Substitutions in an antibody against an AsnC/Lrp ligand binding domain protein

The target is the transcription regulator AsnC/Lrp ligand binding domain-containing protein from a Candidatus Bathyarchaeota archaeon.

Target sequence: MRAYILVDIQPGRESDILTHLATVEGIVYADVVHGAFDLVVVLEGDPETIDKTIMRIRRLPYVKKTESMLSFHPTSWEELSYELSSGTMAKSRVERT

Starting antibody Fv, numbered sequentially along each chain: VH: QVQLKESGPDLVQPSQTLSLTCTVSGFSVTDYLMHWVRQPPGKGLEWVGTLLRDGDADYNSALKSRLSISRDTSKNQVFLKLSSLETEDTAMYYCTRVDYLDKRGEAADYWGQGTSVTVSS VL: DIQMTQTTSSLSASLGDRVTFSCRASQDIDGELNWYQQKPDGTVKLLIFYASKLQSGVPSRFSGSGSGTDYSLTIANLEQEDFATYFCQQYDDLSYTFGSGTKLEIK

Co-folded model of the target and the binder:
Amino acid sequence: MRAYILVDIQPGRESDILTHLATVEGIVYADVVHGAFDLVVVLEGDPETIDKTIMRIRRLPYVKKTESMLSFHPTSWEELSYELSSGTMAKSRVERT
Amino acid sequence: QVQLKESGPDLVQPSQTLSLTCTVSGFSVTDYLMHWVRQPPGKGLEWVGTLLRDGDADYNSALKSRLSISRDTSKNQVFLKLSSLETEDTAMYYCTRVDYLDKRGEAADYWGQGTSVTVSS
Amino acid sequence: DIQMTQTTSSLSASLGDRVTFSCRASQDIDGELNWYQQKPDGTVKLLIFYASKLQSGVPSRFSGSGSGTDYSLTIANLEQEDFATYFCQQYDDLSYTFGSGTKLEIK
């Protein structure tokens, strides 16, 4: 299971929060972004571990707000692009019926 | 100086709602996590709940259905409301400031003196 | 919820002694444990955070150790002010469970 956590951080504390995030298990990726939020954190794990990790992130210093988005059926762009460009699936096994 | 002070009624009746106030100075309640912790007479400490920096709260699962923790940021105050009181809710009630003292050191670094609450008919 | 066990409810010791308090977690808490002191008047203060880190303003005669499920607080050279009740607390999960406390009494 994958979760995307949008994090709003006290201005100028983005590098400080990365130090705290390094102590948090289950983080696959974190990136400083420009927009309505300051940070995107990607989590992977079972639902209970993800919930615990979200709650730990909300407790970290300088974290003002978080918004969580859960993915039930993650499809990579690479996987989707391969399917769209291939077309080979449509010709071989599909003919049986 | 960092100071926390709990206040509220010392005697309440069963089925009533307990309302406690934690008044703080020396820091803003929006900058720290805040715990409420209680201690029944002759017993140990029990975590009641935590107020997060965004104003949401997490609660002890045993109390969650009766419990509300909130704040007034303009007065720098944290509130505890516990409804449907039982005699088992008799305790000393503390508010605490919670800080990250290093990368992994989350702890209640300042405690109020506590306020005694008796639930009795 | 993670349970914290302090099996000894009270200890007796004399001024100048060295004492050790024990705390055991029901599962591995990876050092996410604090020690608090409660004086007889009910005042509480933090002594040790993250199992072994000394809080600012706490005398160096206090030390913490342990890992996994087993943790200890040690007071060397006991002073009159050290006769109090000591609680461990885990913060590895959202329950923030305390041990039942160990009271240190004058012998």

Every structure and outcome here is a computed prediction, with no binding measurement behind it.

1. Q: Does heavy Asp56Ser + Asp102Gly improve binding to the target? A: No, it is predicted to be roughly neutral. In CDR-H2, heavy Ser56 replaces a salt bridge to target Arg58 with a hydrogen bond, which seems to suffice. Heavy Asp102 in CDR-H3 only grazes target His20, so glycine gives up little. The starting design remains the template, the best design so far and the base for each mutant.

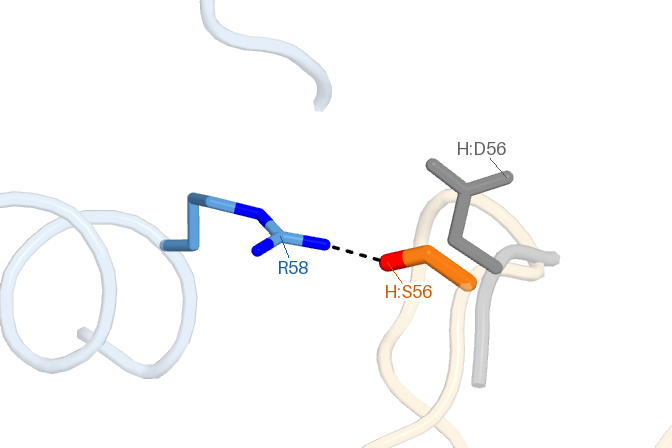
Heavy Asp56Ser beside target Arg58, with the old side chain in gray, the new one in orange and the target in blue. Throughout, dashed lines are the polar contacts of just the one model drawn; the text goes by what most predictions agree on, which may be fewer bonds.

2. Q: Is binding diminished in the heavy Asp54Ser mutant? A: No, predicted binding is about the same. Serine loses this CDR-H2 position's salt bridge to target Arg58 and merely brushes target Lys64. Heavy Asp58 picks up a salt bridge to the same arginine, so neighboring acids may be able to cover for each other. The template is unchanged.

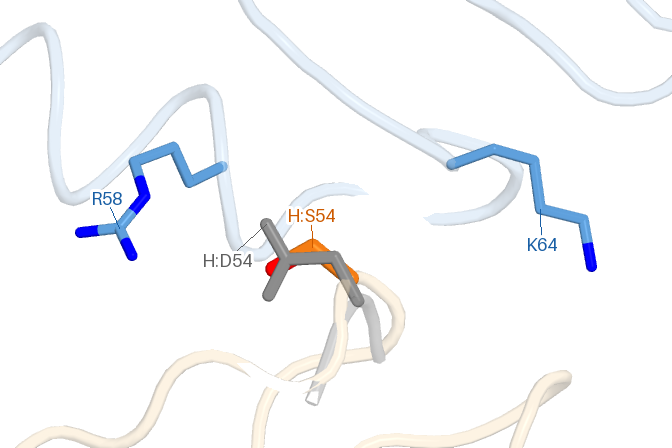
Heavy Asp54Ser with target Arg58 and Lys64.

3. Q: Is heavy Asp54Thr + Asp58Asn worth synthesizing if my goal is tighter binding? A: No, it is predicted to bind far worse. In the template these aspartates pair with target Arg58 and Arg59, respectively. The mutant has no reliable docked structure, so its contacts cannot be read. Removing both charges at once may be too much, or either new side chain may fit poorly.

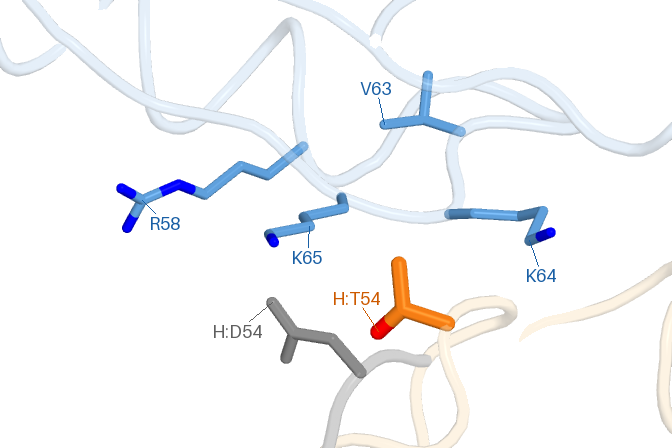
Heavy Asp54Thr with target Arg58, Val63, Lys64 and Lys65.

4. Q: What happens to binding in the light Asp92Asn + Tyr96Arg mutant? A: Predicted binding falls sharply, and no convincing complex emerges. In the template's CDR-L3, light Asp92 forms salt bridges to target Lys52 and Arg56, while light Tyr96 packs against and hydrogen-bonds to target Arg59. Removing an acid and adding a base plausibly clashes with this positive surface, though the two effects cannot be separated.

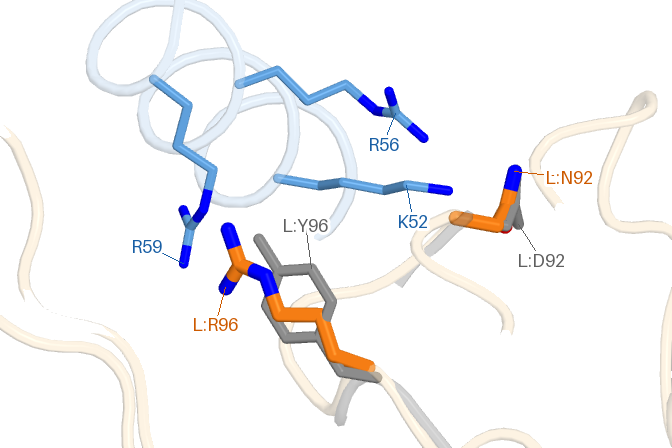
Light Asp92Asn + Tyr96Arg, overlaid on the template's pose, with target Lys52, Arg56 and Arg59.

5. Q: Does heavy Leu33Lys + Tyr100Ile improve binding? A: No, it makes predicted binding far worse and leaves the docking uncertain. Heavy Leu33 in CDR-H1 normally rests against target Arg59, where a lysine could be repelled. Heavy Tyr100 in CDR-H3 covers target His20, Leu60 and Pro61, a patch that the smaller isoleucine may struggle to span. Either could be responsible.

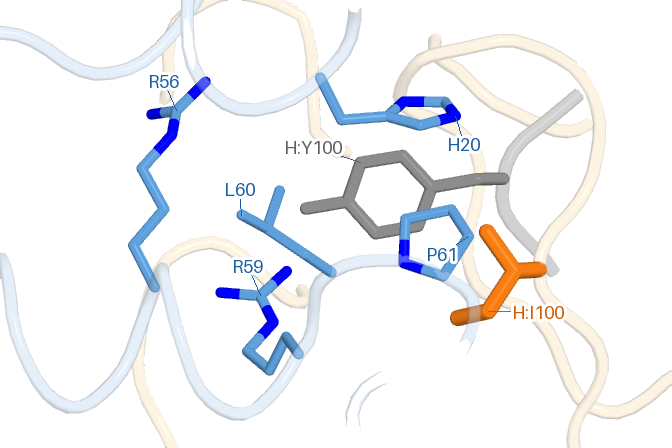
Heavy Tyr100Ile with target His20, Arg56, Arg59, Leu60 and Pro61.

6. Q: Is binding diminished in the heavy Asp58His mutant? A: No, the model has it enhanced. Histidine gives up the salt bridge to target Arg59 and only skims target Met55 and Arg58. However, target Arg59 gains a salt bridge from heavy Glu106, a backbone hydrogen bond from light Tyr91 and packing from light Leu94, while losing its packing against light Tyr96. The benefit probably comes from this change of partners. This mutant becomes the template.

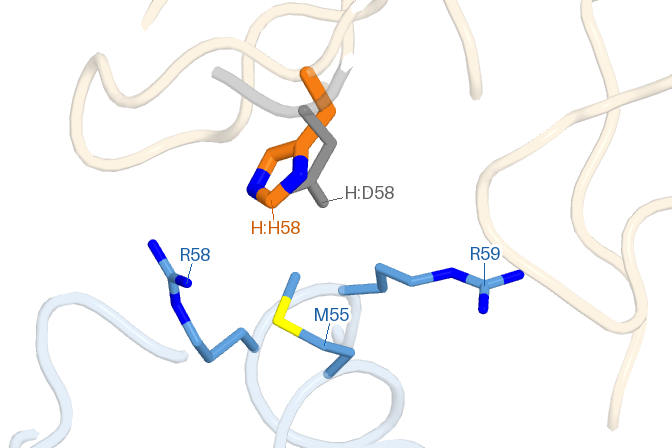
Heavy Asp58His with target Met55, Arg58 and Arg59.

7. Q: Is heavy Arg53Ile worth synthesizing for tighter binding? A: No, it is expected to bind worse. From CDR-H2, heavy Arg53 hydrogen-bonds to the backbone of target Arg59 and Leu60 and lies against target Pro61. Isoleucine has no side-chain donor and makes only faint contact with the target loop from Leu60 to Val63. The position appears to need both reach and a polar tip.

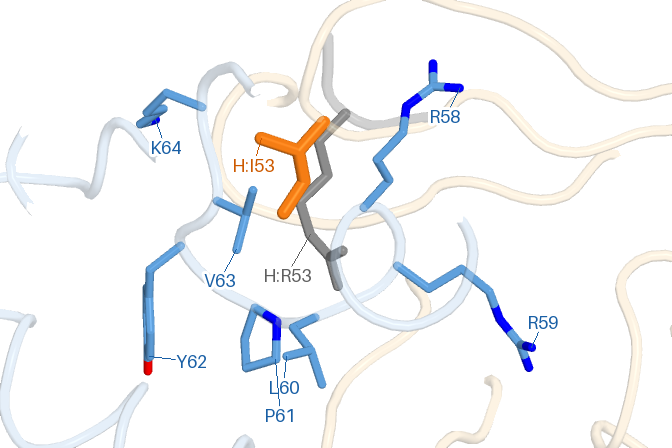
Heavy Arg53Ile with target residues Arg58 through Lys64.

8. Q: What happens to binding with heavy Arg53Tyr + light Asp93Gln? A: It is predicted to drop steeply. Heavy Tyr53 keeps the hydrogen bond to the target Arg59 backbone, loses the one to Leu60, and packs against both residues and Pro61. Light position 93 stays at the fringe, near target Arg59, before and after. These contacts do not explain so large a loss, although removing an acid near a basic surface may contribute.

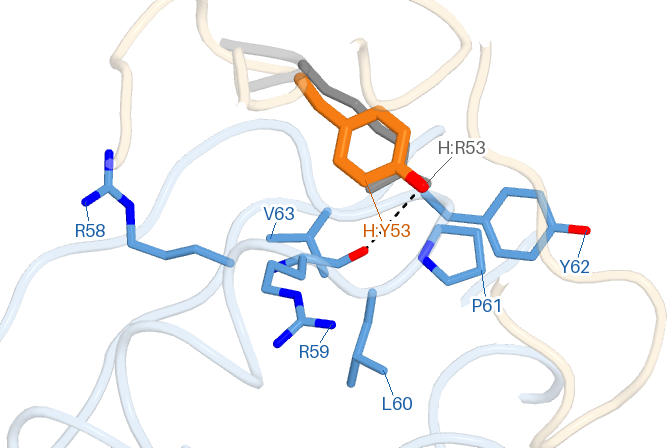
Heavy Arg53Tyr with target residues Arg58 through Val63.

9. Q: Does light Tyr96Phe improve binding? A: No, the computed effect is roughly neutral. Removing the hydroxyl costs a hydrogen bond to target Arg59, but the phenylalanine ring packs against that residue instead. Aromatic rings are good partners for arginine, and the two kinds of contact seem about equally useful here. The template keeps its tyrosine.

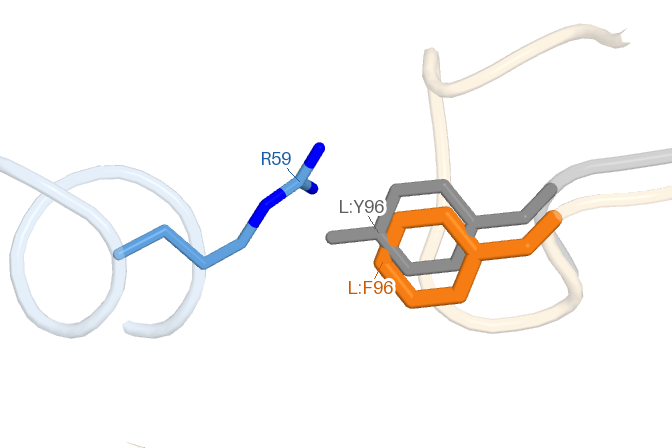
Light Tyr96Phe beside target Arg59.

10. Q: Is binding diminished with heavy His58Asp + heavy Arg104Tyr + light Asp92Tyr? A: Yes, the prediction is greatly diminished binding. Heavy Asp58 recovers its salt bridge to target Arg59, while light Tyr91 loses its backbone hydrogen bond there, undoing part of the earlier rearrangement. Heavy Tyr104 packs more closely on target Thr23 than the arginine does. Light Tyr92 packs against and hydrogen-bonds to target Lys52, but forfeits the salt bridges to Lys52 and Arg56. The reversion and the lost acid are both plausible causes.

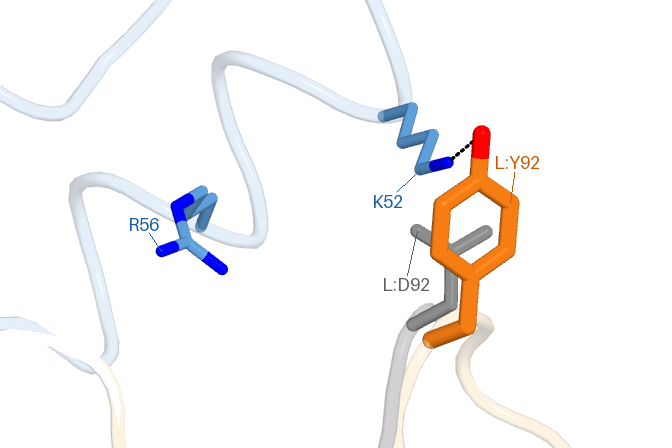
Light Asp92Tyr with target Lys52 and Arg56.

11. Q: Is heavy Leu52Tyr + heavy Tyr100Phe + light Tyr91Phe worth synthesizing? A: No, its predicted binding is far weaker, with no trustworthy pose. In the template, heavy Leu52 leans on target Arg58, heavy Tyr100 hydrogen-bonds to target Thr23, and light Tyr91 binds target Arg59 through its backbone, which phenylalanine could also do. Losing the hydroxyl at heavy 100 or burying one at heavy 52 might hurt, but the cause is unresolved.

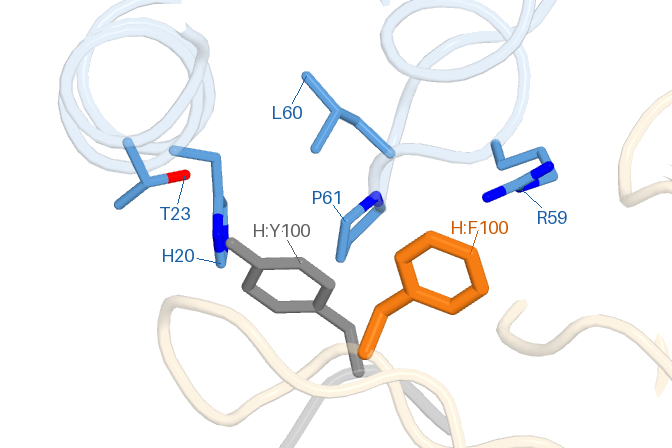
Heavy Tyr100Phe with target His20, Thr23, Arg59, Leu60 and Pro61.

12. Q: What happens to binding in the heavy Tyr100Trp + Lys103Pro mutant? A: It goes up in the prediction. Heavy Trp100 still covers target His20, Leu60 and Pro61, adds packing on Arg59, and trades the hydrogen bond to Thr23 for one to the Arg59 backbone. Heavy Pro103 settles against target Thr19, whereas the lysine has no stable partner, and may also stiffen CDR-H3. Light Asp92 loses its salt bridge to target Arg56, yet the pair comes out ahead. Both substitutions enter the template and share the credit.

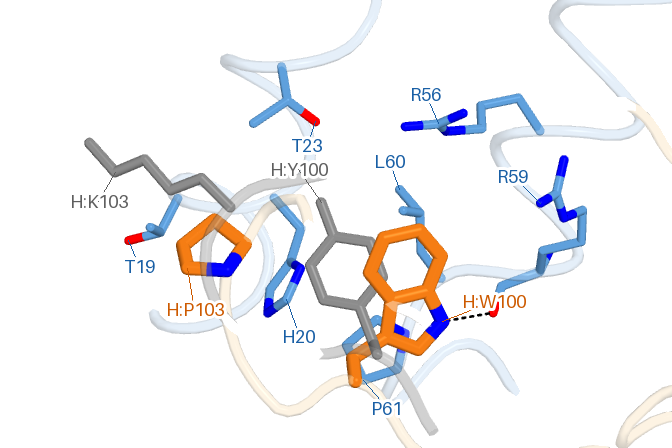
Heavy Tyr100Trp + Lys103Pro with target Thr19, His20, Thr23, Arg56, Arg59, Leu60 and Pro61.

13. Q: Does heavy Arg53Tyr + light Tyr96Phe improve binding? A: No, it is modelled as roughly neutral. Heavy Tyr53 now preserves the hydrogen bonds to the backbone of target Arg59 and Leu60 and packs on both. Light Phe96 again swaps a hydrogen bond for packing on target Arg59. Tyrosine at heavy 53 looks tolerable, which points to light Asp93Gln or the different template as the trouble in mutant 8. Neither substitution is adopted here.

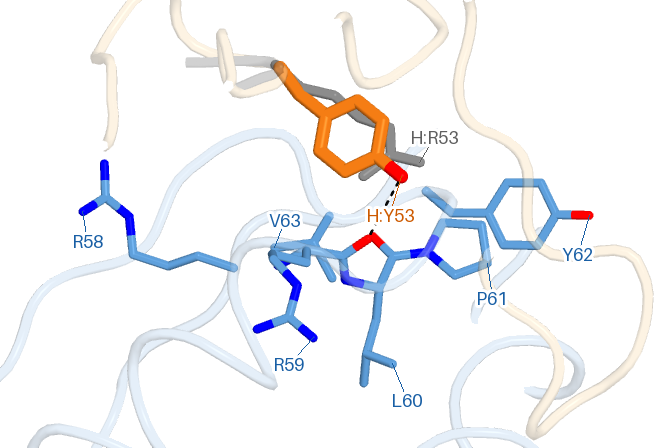
Heavy Arg53Tyr with target Arg58, Arg59, Leu60, Pro61, Tyr62 and Val63.

14. Q: Is binding diminished in the light Glu32Asp + Asp92Glu mutant? A: Yes, it is predicted to be diminished. Shortening light Glu32 in CDR-L1 breaks its salt bridge to target Arg56. Lengthening light Asp92, which now has only marginal contacts, creates salt bridges to target Lys52 and Arg56. Net charge is unchanged, so the placement of the acids seems to matter.

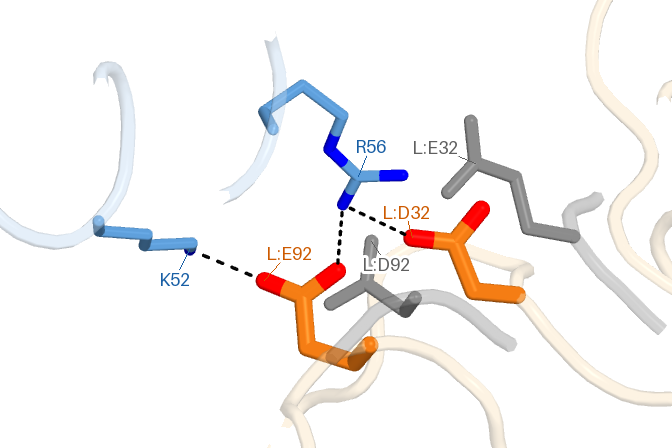
Light Glu32Asp + Asp92Glu with target Lys52 and Arg56.

15. Q: Is light Glu32Asp alone worth synthesizing? A: No, it is predicted to bind worse. One methylene shorter than glutamate, aspartate hardly reaches target Arg56, and heavy Trp100 also loses its hydrogen bond to the target Arg59 backbone. This substitution could by itself account for the previous mutant's decline.

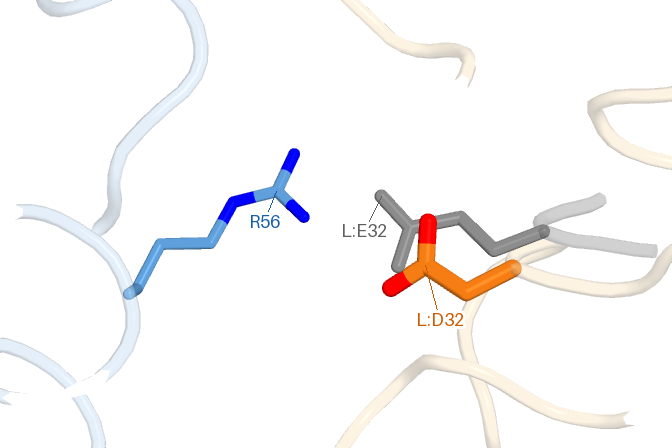
Light Glu32Asp beside target Arg56.

16. Q: What happens to binding with heavy Leu33Arg + light Tyr96His? A: Computed binding falls a long way, and the antibody finds no dependable pose. Both original residues contact target Arg59, heavy Leu33 by packing and light Tyr96 by a hydrogen bond. As with lysine at heavy 33, charge repulsion is a reasonable suspect, but the histidine may also contribute.

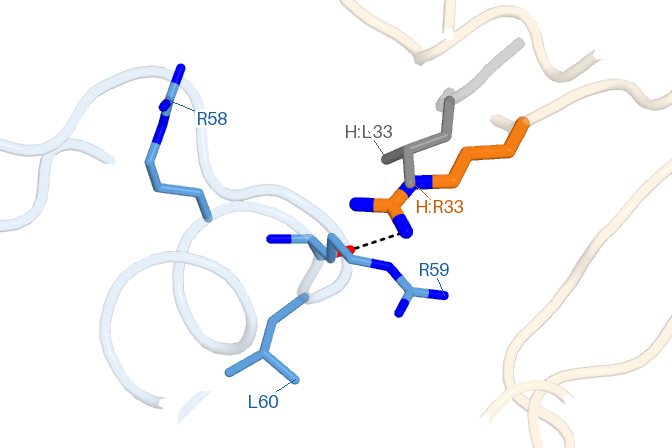
Heavy Leu33Arg with target Arg58, Arg59 and Leu60.

17. Q: Does heavy Leu52Phe + Arg53Tyr + Asp99Asn improve binding? A: Yes, according to the prediction. Where leucine packs only on target Arg58, heavy Phe52 spreads across Met55, Arg58 and Arg59. Heavy Tyr53 retains the hydrogen bonds to the target backbone and packs on Arg59, Leu60 and Val63. Heavy position 99 has no lasting target contact in either form. Broader aromatic packing is a likely explanation, though no substitution is isolated. All three are carried forward.

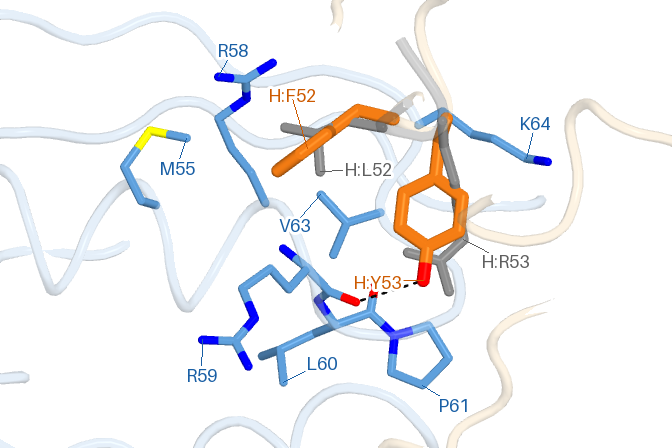
Heavy Leu52Phe + Arg53Tyr with target Met55, Arg58, Arg59, Leu60, Pro61, Val63 and Lys64.

That last mutant is the best overall, carrying heavy Leu52Phe + Arg53Tyr + Asp58His + Asp99Asn + Tyr100Trp + Lys103Pro with an unchanged light chain. It is predicted to bind far better than the starting design, although confidence in its modelled interface is only moderate.

Final sequence: VH: QVQLKESGPDLVQPSQTLSLTCTVSGFSVTDYLMHWVRQPPGKGLEWVGTLFYDGDAHYNSALKSRLSISRDTSKNQVFLKLSSLETEDTAMYYCTRVNWLDPRGEAADYWGQGTSVTVSS VL: DIQMTQTTSSLSASLGDRVTFSCRASQDIDGELNWYQQKPDGTVKLLIFYASKLQSGVPSRFSGSGSGTDYSLTIANLEQEDFATYFCQQYDDLSYTFGSGTKLEIK

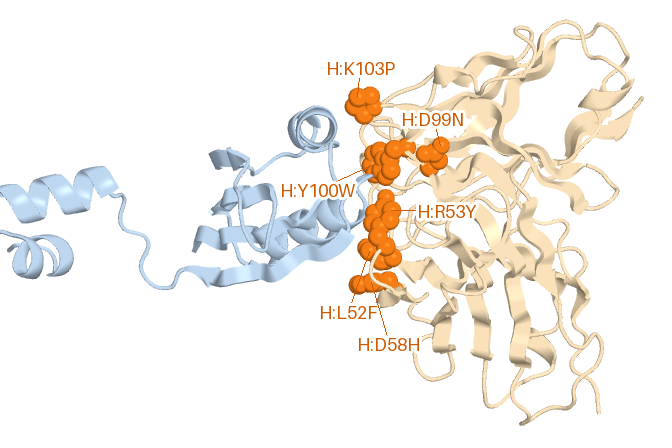
The final complex, with the target in pale blue, the antibody in pale orange and the side chains that differ from the start as orange spheres.

The predictions favor a binder that surrounds target Arg59, at the end of a helix. Heavy Leu33, Phe52, Tyr53 and Trp100 and light Leu94 and Tyr96 pack around it, heavy Glu106 supplies the countercharge, and the light Tyr91 backbone adds a hydrogen bond. Histidine is preferred over aspartate at heavy 58, and phenylalanine does about as well as tyrosine at light 96.

Along the adjoining target loop, the models favor large side chains that can also donate a hydrogen bond to its backbone: arginine or tyrosine at heavy 53, and tryptophan at heavy 100, introduced together with proline at heavy 103. The flanking arginines are met by acids, with light Glu32 reaching target Arg56 and heavy Asp54 and Asp56 meeting target Arg58. Either aspartate can apparently give way to serine.

The clearest things to avoid are aspartate at light 32 and isoleucine at heavy 53, each predicted to weaken binding on its own. Positive charges at heavy 33 or light 96, and removing the acid at light 92 or 93, also look unfavorable, though that evidence comes only from mutants with several substitutions.